A phenylalanine midway along the target's first helix was the most distinctive residue of this site, its ring set between a greasy stretch of helix and a more polar one. The target was glycine dehydrogenase (aminomethyl-transferring) from Lentihominibacter faecis, or possibly one domain of it, and the binder was a minibinder of 86 residues. All structures were computed, as was every shift toward stronger or weaker binding, and none was checked by experiment.

Target sequence: MISFAFSLLTSFNNSLYAQKEIGKIKGVKAPVFQSANYSEFVVDFNNSGKTIKEINKALLKKGIFGGKDLSKDFPQFAQSALYCVTEIHTKEDIDKLVFALKEVF

Starting binder sequence: SRREEMRRLRELLKRDPEAFFEEMARRFGVSESLTEEVRRMFEEIMENVEELAAEGSDDFDVDEVLLQLVYKLYYVFYLLHLAQNN

Computed backbone of the complex, before any changes:
Amino acid sequence: MISFAFSLLTSFNNSLYAQKEIGKIKGVKAPVFQSANYSEFVVDFNNSGKTIKEINKALLKKGIFGGKDLSKDFPQFAQSALYCVTEIHTKEDIDKLVFALKEVF
Amino acid sequence: SRREEMRRLRELLKRDPEAFFEEMARRFGVSESLTEEVRRMFEEIMENVEELAAEGSDDFDVDEVLLQLVYKLYYVFYLLHLAQNN
């Protein structure tokens, strides 16, 4: 019970940290908008020069799963992806994702 | 209403975080040590919030983020209350 209570705050903070670090990447916007679920956030790659398919393929070669491509189900989110970051991720896990994303561009 | 109370608590959190945590601890009967741990986590969260706000995300609404944080803090104190009574 106590560890679960604190995990809610860890999840909130990990998601904010990821949004902060991903949004620092040139041509990448995060978050696109506020959501009620702070474990998930939308990242806009339209100004990055690459498609979600290209980005996720490059990440996978580095052993990292990228965000869910939103353009298929929501055409208004061209080259945008849904990321999920929760309490199970460490700061190191998030830093690895950010570093890998920077290398893609 | 609950929404109005959460907005009032958000304004208290903004003006006087110490008073906010004292009120939550009192309201839910949560120990000083657990309350201090929640406050430390809140401070870490606020560092990220402030950086996101400062770096100019067009759609980053600090007041809405804080409102959601207040809802979550309220629930956390409720859960800590339950855990202490087991």

That ring belonged to the target's Phe12. In the starting model, the binder's third and fourth helices lay along the target's hydrophobic face, which also included Ile2, Ala5, Phe6, Leu8 and Leu9. Farther along, the target offered the polar side chains of Asn13, Lys20 and Lys24, then a loop around Gln34 that met the loop joining the two binder helices. Each variant was made by mutating the best binder so far, called the parent, and was compared with it.

The first variant carried E44S in the binder's third helix, where Glu44 had only grazed the target's Asn13. The mutation was predicted to improve binding. Ser44 formed a hydrogen bond with Asn13, and the binder's Phe60 gained contact with the target's Leu16. A short hydroxyl side chain probably met the asparagine amide more readily than a long, flexible glutamate could. This variant became the parent.

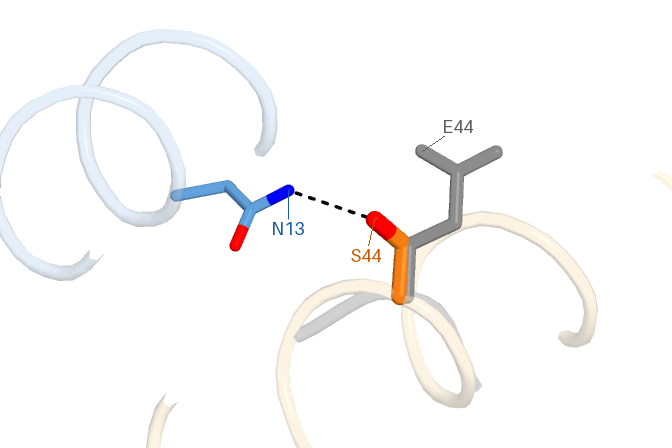
E44S beside the target's Asn13, with the old side chain in gray, the new one in orange and the target in blue. Each close-up shows one of several predicted models, with close polar atoms joined by dashes; the text goes by what most predictions agree on, which may be fewer bonds.

V76W changed a valine in the fourth helix that rested against the target's Ala5, Leu8 and Leu9. By the score, the variant was inferior, and it was set aside. Trp76 touched Ala5 and Phe6 but neither leucine. The binder's Met41 picked up the target's Asn13, while its Val38, Ile45 and Leu79 lost the target's Phe6, Leu9 and Phe4, respectively. The indole was probably too large for a space that valine already filled, so that it disturbed the packing of both helices.

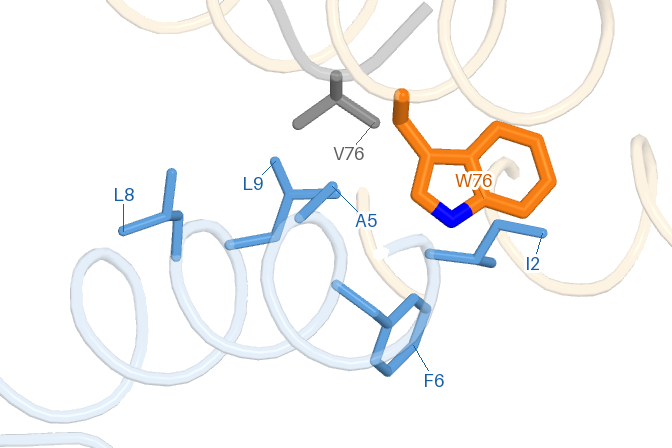
V76W among the target's Ile2, Ala5, Phe6, Leu8 and Leu9.

In the binder's connecting loop, D59G removed an aspartate that formed a salt bridge with the target's Lys29 and lay against its Val32. This was superior by the score. Gly59 made a backbone-to-backbone hydrogen bond with the target's Gln34, and the binder's Asp61 and Glu64 settled against the same glutamine. The binder's Glu55 also reached the target's Lys20, although Phe60 left the target's Leu16. Glycine allows backbone angles that other residues resist, and a closer fit between the loops may have been worth more than an exposed salt bridge. D59G joined E44S in the parent.

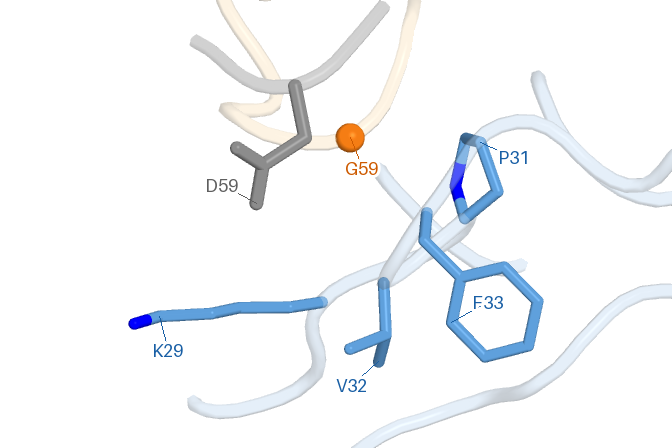
D59G near the target's Lys29, Pro31, Val32 and Phe33.

The next variant combined D58E and Y75E. The binder's Asp58, in the loop, had no lasting contact with the target, while Tyr75, in the fourth helix, leaned on the target's Leu8. Predicted binding was essentially unchanged, and the parent stayed as it was. Glu58 likewise found no steady partner, and Glu75 still touched Leu8. The methylene groups of glutamate can cover the edge of a leucine while its charge faces water, which may be why the ring was dispensable.

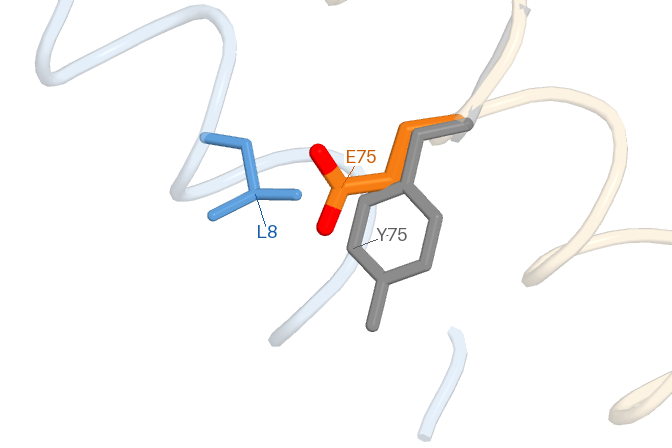
Y75E next to the target's Leu8.

Y75E was then paired with K72T, one turn away. The binder's Lys72 had touched the target's Leu8 and Tyr38 and hydrogen-bonded to that tyrosine, and Tyr75 had also touched Leu8. Together the mutations were predicted to improve binding. Thr72 gave up Tyr38 and packed against Leu8 and Phe12, while Glu75 kept Leu8. A compact threonine plausibly suited this hydrophobic patch better than a long, charged lysine. The earlier neutral pair containing Y75E pointed toward K72T as the cause, but K72T was never tried alone. Both mutations were carried forward.

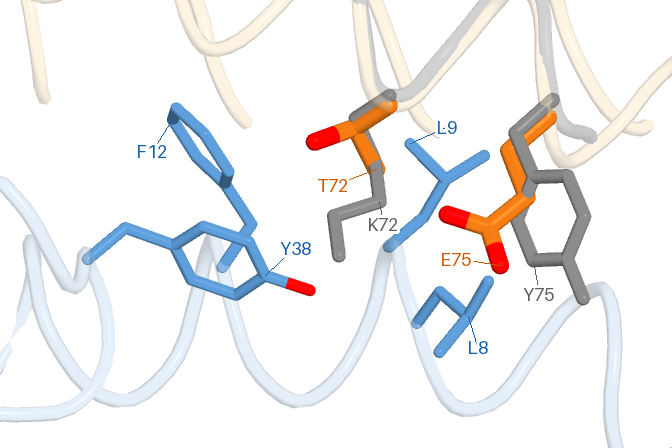
K72T and Y75E with the target's Leu8, Leu9, Phe12 and Tyr38.

E55D shortened a glutamate near the end of the third helix, where it lay against the target's Lys20. The score did not separate variant from parent, and the mutation was not kept. Asp55 had no persistent target contact, while the binder's Phe60 regained the target's Leu16. The contact between Glu55 and the lysine therefore seemed to contribute little, or to be easily offset.

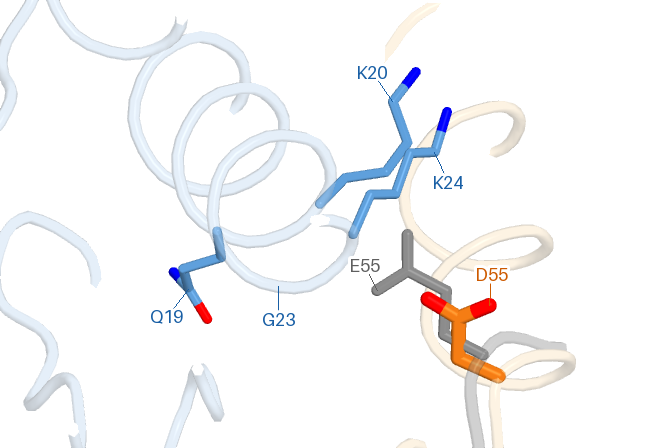
E55D near the target's Gln19, Lys20, Gly23 and Lys24.

E55L and S57L put leucines in place of the binder's Glu55, with its contact to the target's Lys20, and Ser57, which hydrogen-bonded to the backbone of the target's Pro31. The pair was predicted to impair binding and was dropped. Leu55 touched the target's Gly23 and Leu57 its Ala30, both small residues with little surface to bury. Since the Lys20 contact had been expendable in E55D, the lost serine hydrogen bond was a reasonable suspect, though either leucine could have been responsible.

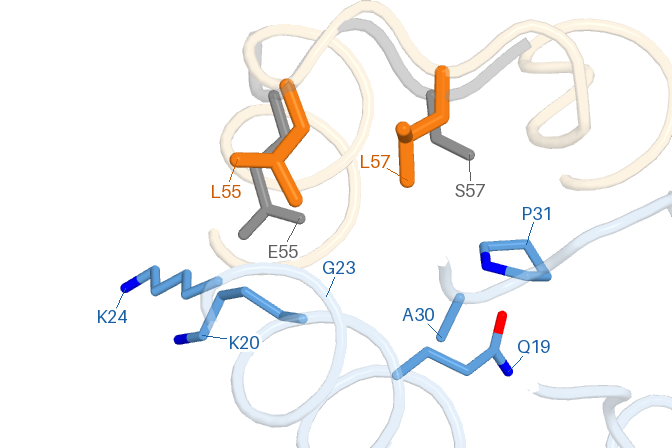
E55L and S57L with the target's Gln19, Lys20, Gly23, Lys24, Ala30 and Pro31.

Toward the end of the fourth helix, L80R replaced a leucine that nestled among the target's Ile2, Ala5 and Phe6. The variant was far inferior by the score and was discarded. Arg80 kept only Phe6, and the binder's Leu34, Met41 and Glu55 lost the target's Phe6, Thr10 and Lys20, respectively. A long, charged side chain was probably hard to accommodate in this nonpolar corner, where it had no acidic partner on the target.

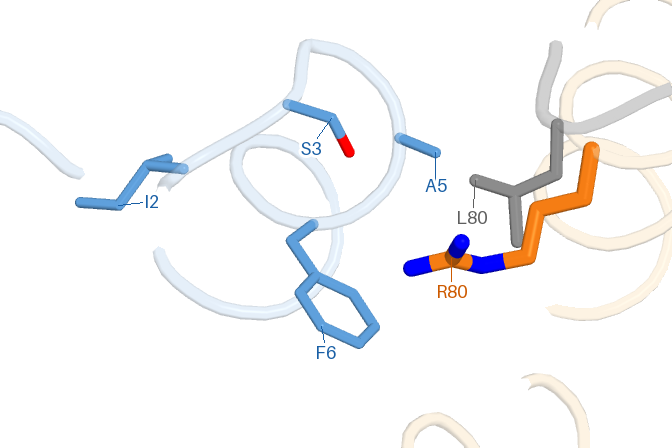
L80R beside the target's Ile2, Ser3, Ala5 and Phe6.

Another variant joined E37I with G59F. The binder's Glu37, in the third helix, had lain against the target's Phe6, and Gly59 had made the backbone hydrogen bond to the target's Gln34. Binding was predicted to be impaired, so neither mutation was retained. Ile37 still touched Phe6, while Phe59 lay on the target's Val32 without the backbone bond. The binder's Phe60 gained the target's Leu16, but Leu34 and Val38 lost the target's Phe6, and Met41 its Thr10. Giving up the glycine may have spoiled the fit of the loop, although the isoleucine could also have unsettled the packing around Phe6.

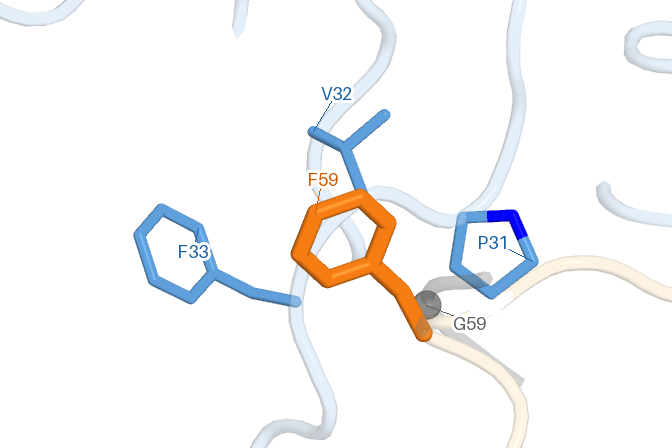
G59F near the target's Pro31, Val32 and Phe33.

V38I and M41A altered neighboring turns of the third helix. The binder's Val38 had touched the target's Phe6, and Met41 had spanned its Phe6, Leu9 and Thr10. The result was level with the parent by the score and was not adopted. Ile38 held on to Phe6, Ala41 touched only Leu9, and the binder's Ala83 lost the target's Ile2. Either the methionine's reach mattered little, or the larger isoleucine made up for some of it.

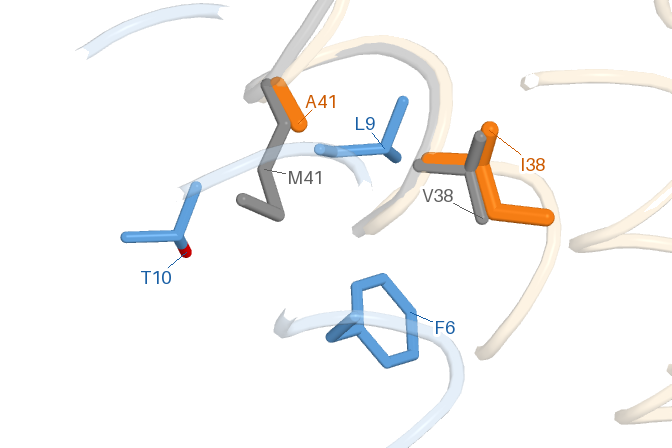
M41A and V38I against the target's Phe6, Leu9 and Thr10.

L34F introduced a ring earlier in the same helix, where the binder's Leu34 touched the target's Phe6. No appreciable change in binding was predicted, and the leucine stayed. Phe34 reached the target's Ile2 as well as Phe6. There appeared to be room for a larger group at this edge of the interface, but the added contact brought no computed benefit.

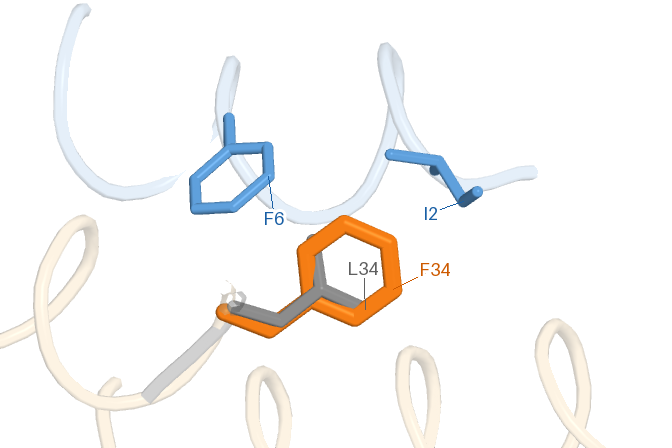
L34F with the target's Ile2 and Phe6.

Two acids in the third helix became amides in the variant carrying E37N and E51Q. The binder's Glu37 had touched the target's Phe6, and Glu51 had lain along the target's Lys20, forming salt bridges with it and with Lys24. The variant scored about the same as the parent, which was retained. Asn37 stayed on Phe6, and Gln51 kept its packing on Lys20 with a hydrogen bond in place of the salt bridges. The binder's Asp58 paired with the target's Lys29 and Phe60 met its Leu16, while Glu55 left Lys20. Water competes for exposed charges, so a neutral hydrogen bond may have served nearly as well, perhaps helped by the new pairing.

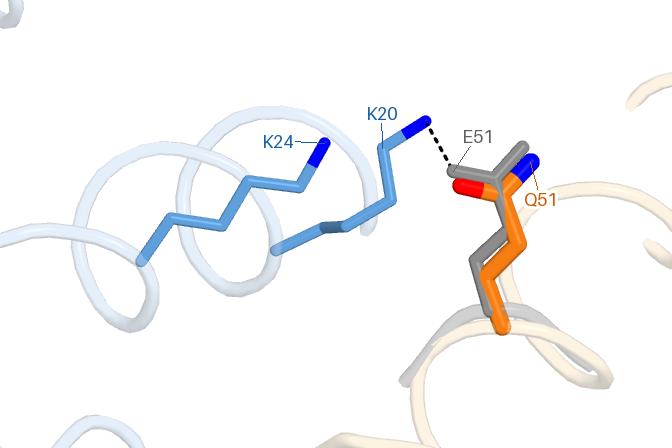
E51Q facing the target's Lys20 and Lys24.

L34I exchanged the binder's Leu34, which rested on the target's Phe6, for its isomer. Predicted binding again held steady, and the mutation was not kept. Ile34 hardly reached Phe6, and the binder's Leu80 also lost that ring. Taken with L34F, this suggested that position 34 was peripheral, since neither more contact nor less made a clear difference.

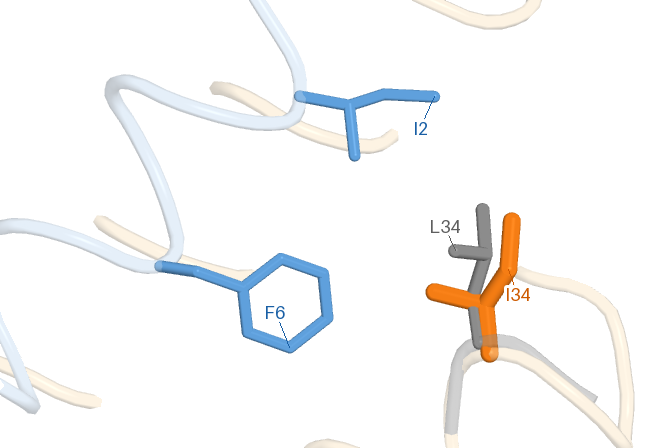
L34I near the target's Ile2 and Phe6.

L80A trimmed the binder's leucine that sat among the target's Ile2, Ala5 and Phe6. By the score it was neither superior nor inferior, and the parent stood. Ala80 merely brushed Ile2. The binder's Leu79 gained the target's Met1 and Asp58 bridged to its Lys29, while Val38 and Met41 lost the target's Phe6 and Thr10, respectively. Alanine gave up most of the leucine's packing without penalty, so the harm predicted for L80R probably came from arginine's charge or bulk.

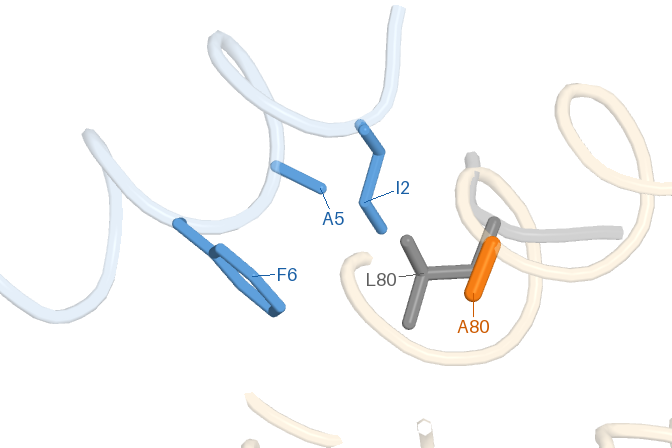
L80A beside the target's Ile2, Ala5 and Phe6.

In the middle of the fourth helix, L69K replaced a leucine that pressed against the target's Phe12. This mutation was predicted to impair binding severely and was rejected. The complex could not be modelled with confidence, so no new contacts could be assigned. A likely explanation was that lysine brought a charge into the hydrophobic center of the interface, where shedding its water would be costly.

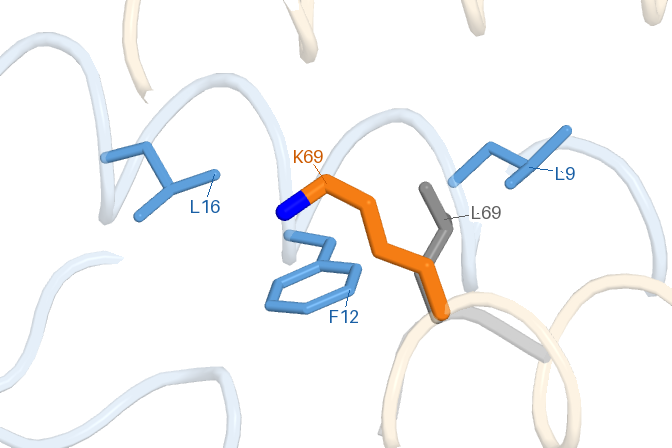
L69K with the target's Leu9, Phe12 and Leu16.

L52Y enlarged a leucine in the third helix that fitted against the target's Leu16, Gln19 and Lys20. The score placed the variant far below the parent, and it went no further. Tyr52 kept Gln19 and Lys20 and hydrogen-bonded to the backbone of the target's Ala30, but it lost Leu16, which the binder's Val49 and Phe60 now touched. The binder's Glu55 left Lys20, and its Glu51 came close to the like charge of the target's Glu21. The longer ring seemed to have shifted this end of the helix, at a cost that the new hydrogen bond did not repay.

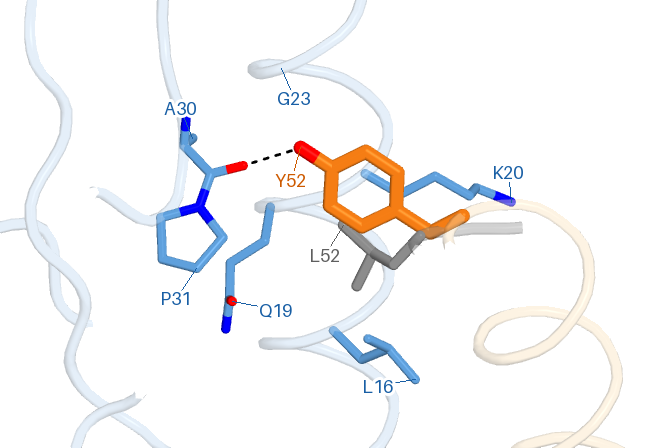
L52Y among the target's Leu16, Gln19, Lys20, Gly23, Ala30 and Pro31.

M41Q and V65T placed a polar residue in each helix. The binder's Met41 had covered the target's Phe6, Leu9 and Thr10, and Val65 had touched its Phe12 and Gln34. The pair was predicted to leave binding much as it was and was not carried forward. Gln41 retained Phe6 and Leu9, while Thr65 retained Phe12 and hydrogen-bonded to Gln34. The binder's Gln68 also bonded to Gln34, and Glu51 lost its salt bridge to the target's Lys24. Both replacements were uncharged and close to the originals in size, which may explain why they were tolerated.

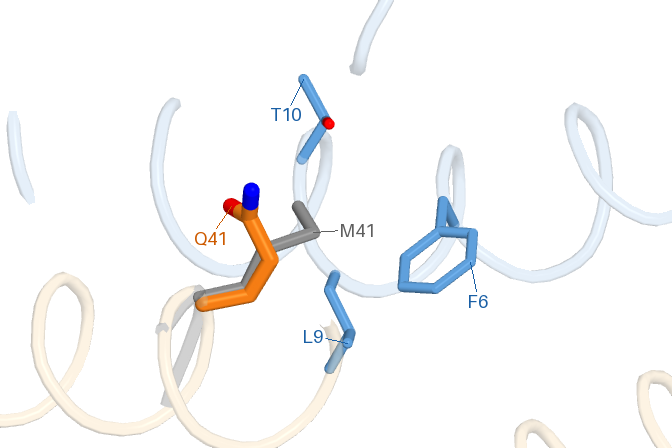
M41Q against the target's Phe6, Leu9 and Thr10.

E64R reversed a charge near the start of the fourth helix, where the binder's Glu64 lay against the target's Gln34. The variant proved inferior by the score and was set aside. Arg64 still touched Gln34, but the binder's Asp61 lost its backbone hydrogen bond to that residue, and Glu55 lost the target's Lys20. The arginine may have disturbed the way the loops met, though the contacts did not show whether size or charge was responsible.

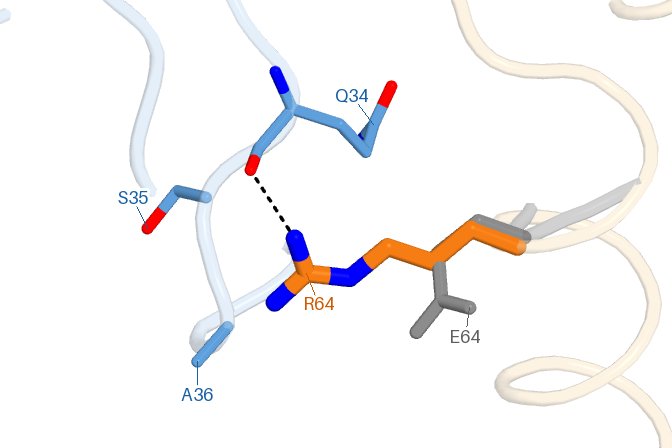
E64R near the target's Gln34, Ser35 and Ala36.

M41L substituted a branched side chain for the binder's methionine lying across the target's Phe6, Leu9 and Thr10. Predicted binding was comparable to the parent's, and the methionine was kept. Leu41 touched Phe6 and Leu9 but not Thr10. The variants with alanine and glutamine here had also given up Thr10 and scored about the same, so that contact appeared to be optional.

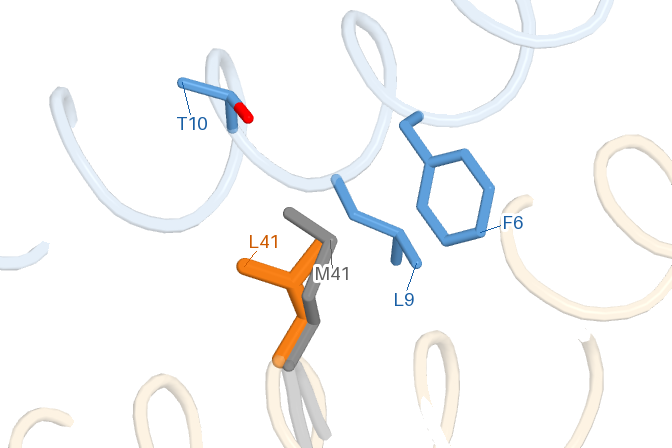
M41L with the target's Phe6, Leu9 and Thr10.

The best design overall carried E44S, D59G, K72T and Y75E. It was far superior to the starting binder by the score, and its interface was predicted with confidence.

Final binder sequence: SRREEMRRLRELLKRDPEAFFEEMARRFGVSESLTEEVRRMFESIMENVEELAAEGSDGFDVDEVLLQLVYTLYEVFYLLHLAQNN

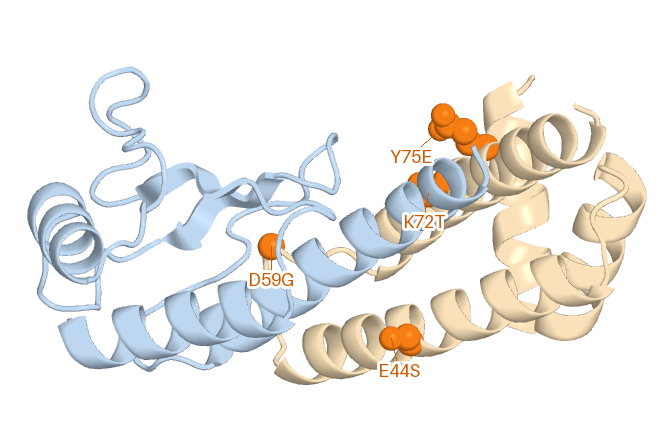
The final complex, with the target in pale blue, the binder in pale orange and the side chains that differ from the start as orange spheres.

For this target, the predictions favored a close-fitting, uncharged core along the first helix. The binder's Leu69 on the target's Phe12, Val76 on its Ala5, Leu8 and Leu9, and Leu52 on its Leu16 appeared to carry the interface, each with an aliphatic side chain of modest size. The binder's Ile45 and Leu73 completed that core, and Asn48 hydrogen-bonded to the target's Asn13 and Lys20, though these three were never mutated. Around the core, the predictions favored small residues: serine at binder position 44 to bond with the target's Asn13, glycine at 59 to meet the backbone of its Gln34, and threonine at 72, alongside glutamate at 75, to cover its Leu8 and Phe12.

Binder positions 34, 41 and 55 tolerated some substitution, and position 80 accepted leucine or alanine. The predictions argued against long, positively charged side chains at 69 and 80, large rings at 52 and 76, and arginine at 64. With less certainty, because those mutations came in pairs, they also argued against bulky hydrophobic residues at loop positions 57 and 59, where the favored serine and glycine bonded to the target's backbone.